User: The target is a bacterial 3-oxoacyl-[acyl-carrier-protein] reductase. Its site sets greasy side chains beside loops rich in charges and backbone polar groups, so a binder must cover the former while satisfying the latter. How does this 68-residue minibinder approach that?

Target: MTVPNLVDGRTVIVTGASRGIGQATARAMLISGANVVVNAREENAALEETTALLREIDETRFEVSLGDITDPDYAPVMAALAKERFGSIDVLVNNAGIIRDQALGFMQEADWDAVMNTNLKGAFLCCKAVSRQMVAQRSGRIINVSSITALSGRPGQTNYGAAKAGLIGFTKSLARELAPKNVLVNALAVGVIDTRMTKQIPRDTLREIKSMVPMNRVGHPDEVANACLFLASDLSSYITGSTLNVSGGGYI

Starting binder: MEELYRIYKRIFEEAGSKNGLEMLERIKKEAEYYRDRYGEDSPEFQAALKQFDLNNAYNILEGGLNDR

Reply: The binder's third helix lies against the target's hydrophobic V192, I201 and I209. Its first helix covers target M197 and P202, while its second follows the stretch from I99 to D111. All structures and outcomes here are computed by a structure prediction model rather than measured, and real binding may differ.

User: What do the binder mutations L54F and N55R do?

Reply: In the third helix, L54 only grazes target T205, E208 and I209, and N55 brushes target D101 and the loop around P155. The pair is predicted to boost binding. F54 rests against target E208, I209 and M212, while R55 remains loosely engaged. The larger ring probably fills space that leucine left open, though the two effects cannot be separated. This variant becomes the parent sequence.

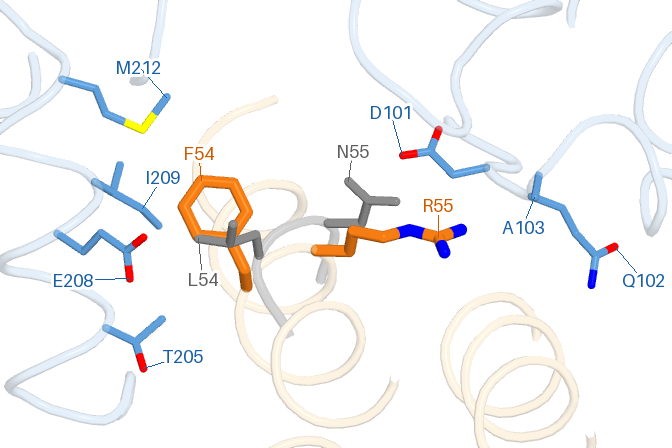
L54F and N55R near target D101, E208, I209 and M212, with old side chains gray, new ones orange and target residues blue. Throughout, dashed lines are the polar contacts of just the one model drawn; the text counts only contacts that most of the models share.

User: And I27Q?

Reply: I27, in the second helix, hardly reaches target D101. With glutamine, the modelled interaction gets stronger. Q27 hydrogen-bonds to the D101 backbone, and binder E22 gains a salt bridge to target R100. An amide likely suits this polar loop better than a hydrocarbon does. The mutation is kept.

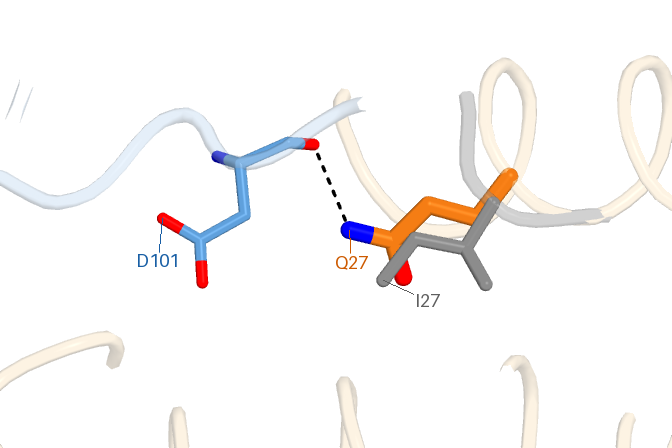
I27Q beside target D101.

User: What about M23Q with L65D?

Reply: M23 lies against target R100, and L65, in the binder's tail, against target R19 and M197. The combination is computed to be unfavorable. Q23 bonds to the target's D101 backbone and D65 pairs with R19, but the binder loses hydrogen bonds to target R19, R100 and Q200. The new polar contacts may not repay those losses and the missing leucine. Neither mutation stays.

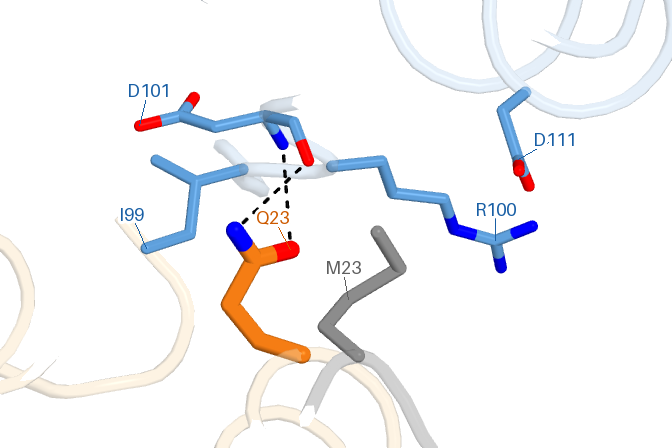
M23Q near target I99, R100, D101 and D111.

User: How does Y58F fare?

Reply: Y58 sits against target R154, V192 and I209. Predicted binding is essentially unchanged. Phenylalanine keeps the same neighbors, suggesting that the ring matters more than its hydroxyl. The parent sequence retains tyrosine.

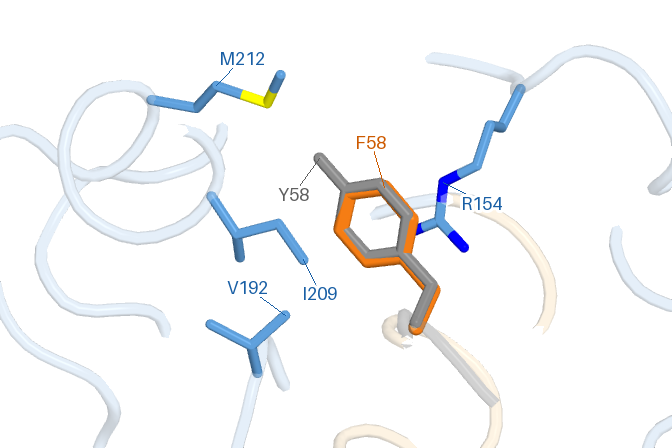
Y58F among target R154, V192, I209 and M212.

User: What happens with Q27N and A57F?

Reply: Q27 bonds to the target's D101 backbone, and the small A57 touches target I201. This variant is predicted to diminish binding and is dropped. N27 preserves the bond, and F57 extends to target T205, L206 and I209, but the binder's first helix loses contacts with target M197 and R19. The ring may change how the binder sits, although the shorter amide could also contribute.

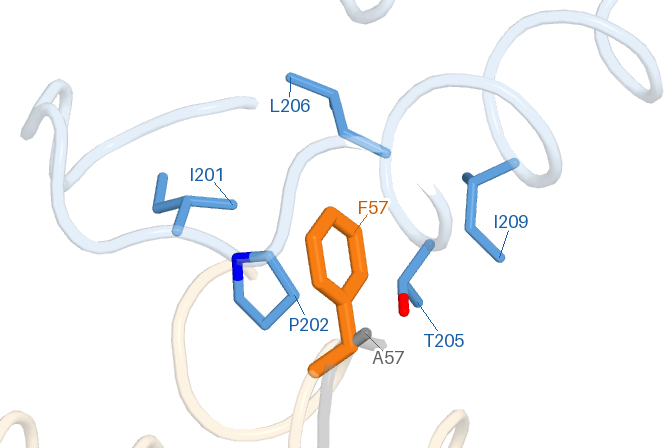
A57F near target I201, T205, L206 and I209.

User: And R26Q with E30M?

Reply: In the second helix, R26 forms a salt bridge with target D111 and hydrogen bonds with Q102 and Q108, but lies near the like-charged R100. Binder E30 leans on target F106. The modelled interaction stays about level, so the parent sequence stands. Q26 makes only faint contact, while M30 still meets F106. Relief from repulsion may offset the lost bonds.

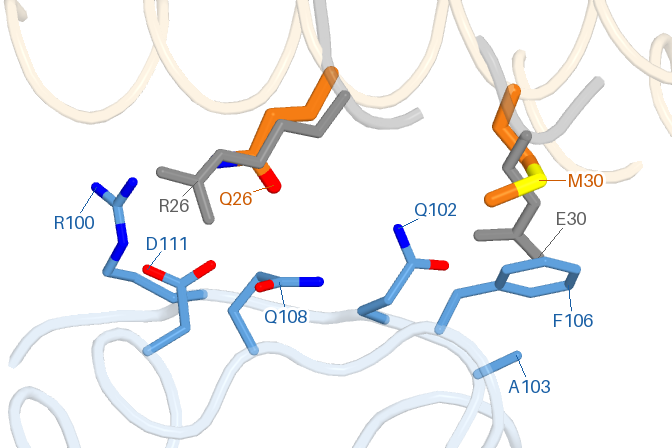
R26Q and E30M near target R100, Q102, F106 and D111.

User: What do E30R and R55E do together?

Reply: E30 contacts target F106, and R55 now rests against target D101. Reversing both charges is computed to be unfavorable, and the variant is set aside. R30 leaves F106, and E55 finds no lasting partner. Uncovering the ring or placing an acid near D101 could each explain it.

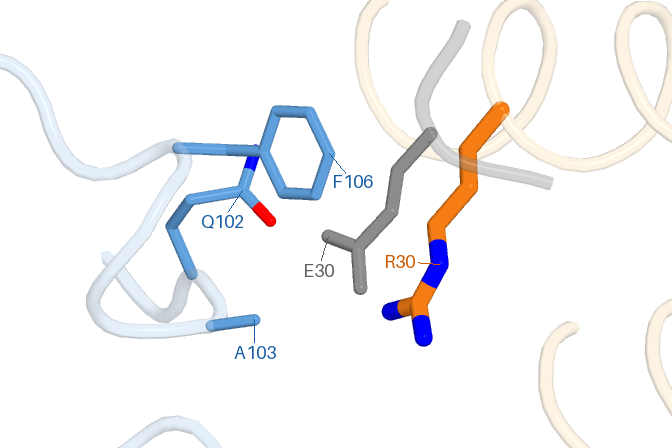
E30R near target Q102, A103 and F106.

User: What about E30I alone?

Reply: This again replaces the glutamate lying on target F106, and the computed effect is roughly neutral. I30 holds that contact, as methionine did, so a negative charge seems unnecessary here. Binder Q27 loses its bond to target D101, which cautions against treating that bond as essential. E30 remains.

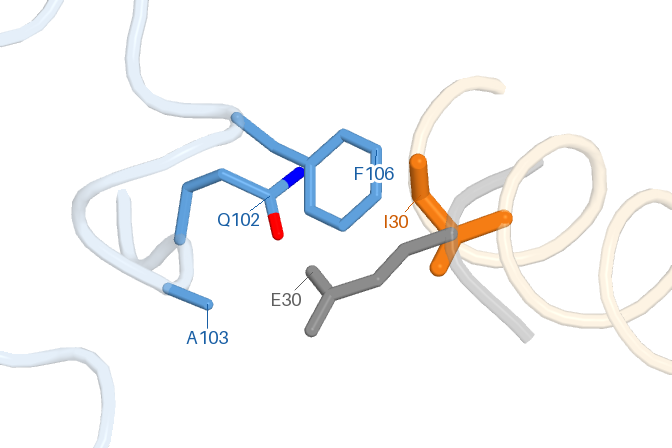
E30I near target Q102, A103 and F106.

User: How do A57Y and N59K fare?

Reply: A57 meets target I201, while N59 skims target I99 and D101. The modelled interaction gets much weaker, and neither mutation is kept. Y57 reaches target T205, L206 and I209, but binder L61 loses touch with target I209 and V218. K59 only brushes I99. A ring at position 57 may crowd the neighboring leucine's site, with lysine possibly adding a cost of its own.

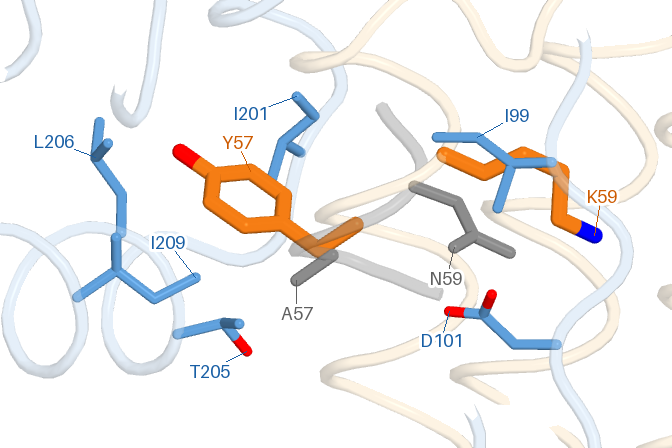
A57Y and N59K near target I99, D101, I201 and I209.

User: And L61Y?

Reply: L61 nestles among target V192, T198, I201, I209 and V218, and its backbone hydrogen-bonds to that of I193. Tyrosine is predicted to diminish binding. It adds contacts with target D194 and L206 but loses the backbone bond, so it is probably too large to sit as leucine does. L61 stays.

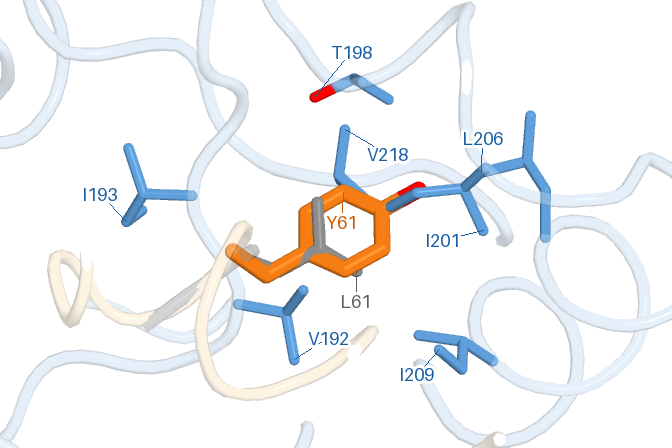
L61Y among target V192, I193, T198, I201, I209 and V218.

User: What happens with G20S and N59I?

Reply: G20 has no consistent target contact, and N59 lies just at the edge of target I99 and D101. The pair is computed to be favorable, and both join the parent sequence. I59 settles against I99, and binder R55 gains contact with target Q102, while S20 stays clear of the target. Pairing the isoleucines is a plausible reason, though serine might help by steadying the second helix.

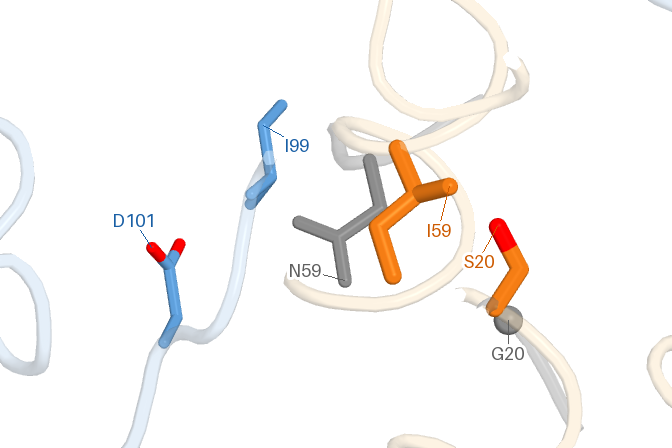
N59I and G20S, shown with target I99 and D101.

User: What about A15S with A57D?

Reply: A15 hydrogen-bonds through its backbone to target R19, and A57 touches target I201. These mutations are predicted to diminish binding sharply and are discarded. The binder cannot be placed reliably, so there are no contacts to explain the result. One possibility is the cost of burying aspartate against a hydrophobic surface.

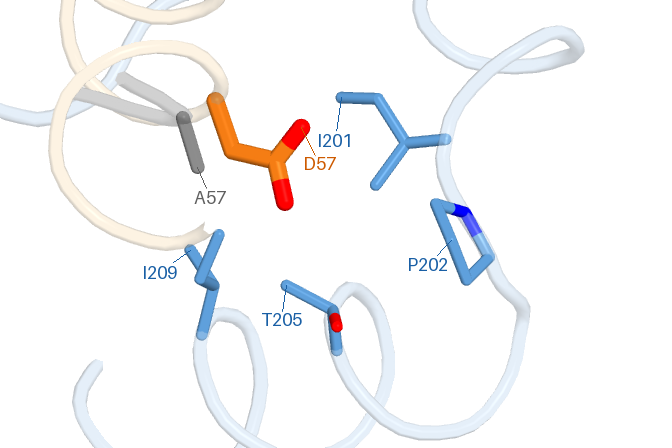
A57D, shown with target I201, P202, T205 and I209.

User: And I60V with G64V?

Reply: I60 lies across target M197 and I201, and G64, just past the third helix, grazes target I99. The result is computed to be strongly unfavorable, leaving the parent sequence in place. V60 keeps its neighbors and makes a backbone bond to target T195, while V64 meets target G97. Those contacts do not explain the drop. The tail may need glycine's flexibility, or valine may fill position 60 less well.

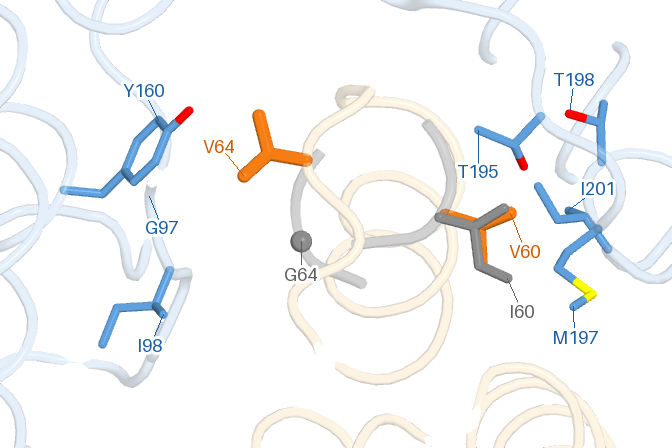
I60V and G64V near target G97, T195, M197 and I201.

User: What do R55E and L61I do?

Reply: R55 leans on target Q102, and L61 fills the hollow formed by target V192, T198, I201 and I209. The modelled interaction gets far weaker, so neither is adopted. E55 makes only glancing contacts, including with target D101. I61 keeps the backbone bond to target I193 but loses I201. Charge repulsion and isoleucine's different branching could both contribute.

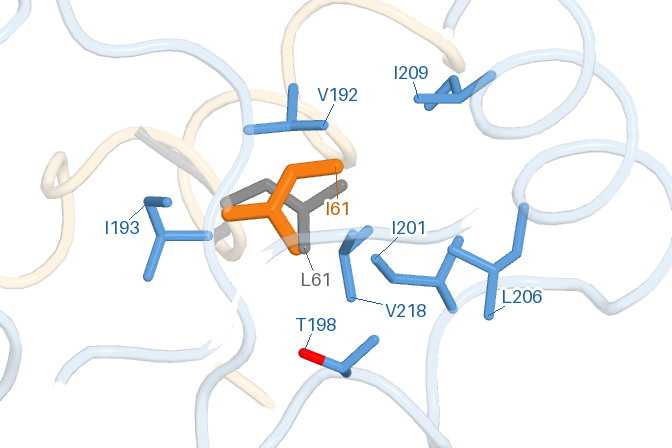
L61I among target V192, I193, T198, I201 and I209.

User: How does A15L fare?

Reply: A15, in the first helix, offers its backbone to target R19. Leucine is predicted to diminish binding and is not kept. L15 retains that hydrogen bond and adds contact with target M197, while binder R68 gains contacts too. Nothing in these changes accounts for the decline.

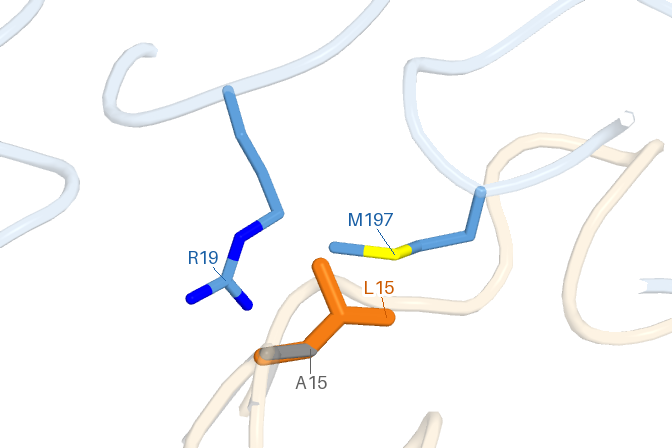
A15L beside target R19 and M197.

User: And Q51M with D67S?

Reply: Q51 scarcely meets target P155, and D67 sits near the like-charged target E42. Predicted binding holds steady, and the parent sequence is unchanged. M51 remains peripheral, and S67 only skims target R41, E42 and N44. The repulsion removed was perhaps small, as is common where water screens charges.

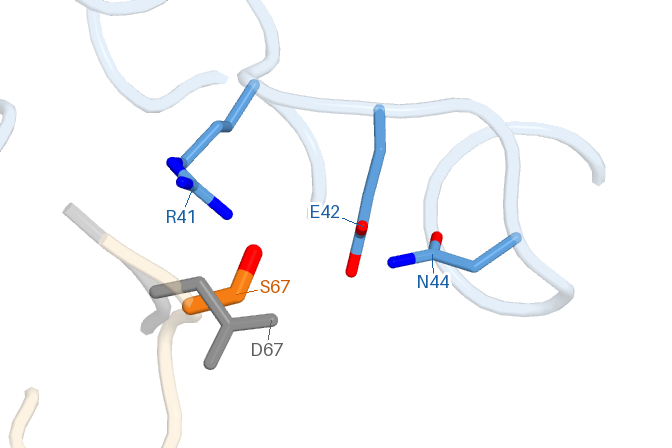
D67S near target R41, E42 and N44.

User: Which design comes out best overall?

Reply: The one carrying G20S, I27Q, L54F, N55R and N59I. Its modelled interaction is far stronger than the starting binder's, and its interface is predicted with confidence.

Final binder: MEELYRIYKRIFEEAGSKNSLEMLERQKKEAEYYRDRYGEDSPEFQAALKQFDFRNAYIILEGGLNDR

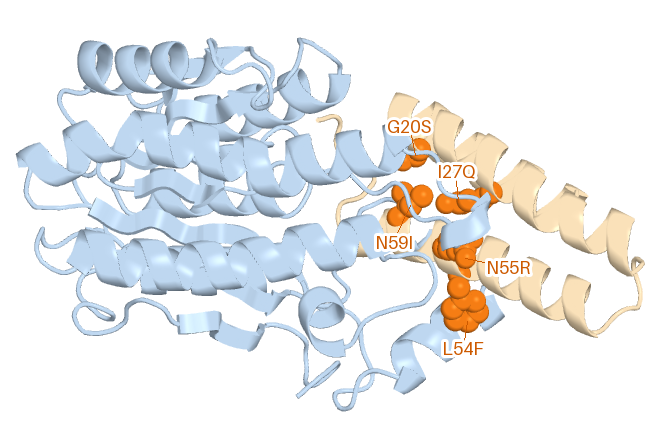
The final complex, with the target pale blue, the binder pale orange and side chains that differ from the start as orange spheres.

User: What does this target want from a binder?

Reply: The predictions favor a closely fitted hydrophobic face on the third helix. Binder position 61 prefers leucine to tyrosine, with its backbone bonded to target I193. Around it sit a small alanine at 57, either tyrosine or phenylalanine at 58, and isoleucine at 60. F54 against target I209 and I59 against target I99 extend that face, though each arrived with another mutation. Alongside, binder E62 pairs with target R154.

Facing the target's loop around D101, the predictions favor glutamine at binder position 27. Position 30 accepts glutamate, methionine or isoleucine, all of which reach target F106.

They argue against tyrosine at 61 and leucine at 15, despite the added contacts. Less certainly, since these came in pairs, they disfavor rings or an acid at 57, glutamate at 55, isoleucine at 61, and valines at 60 and 64 together.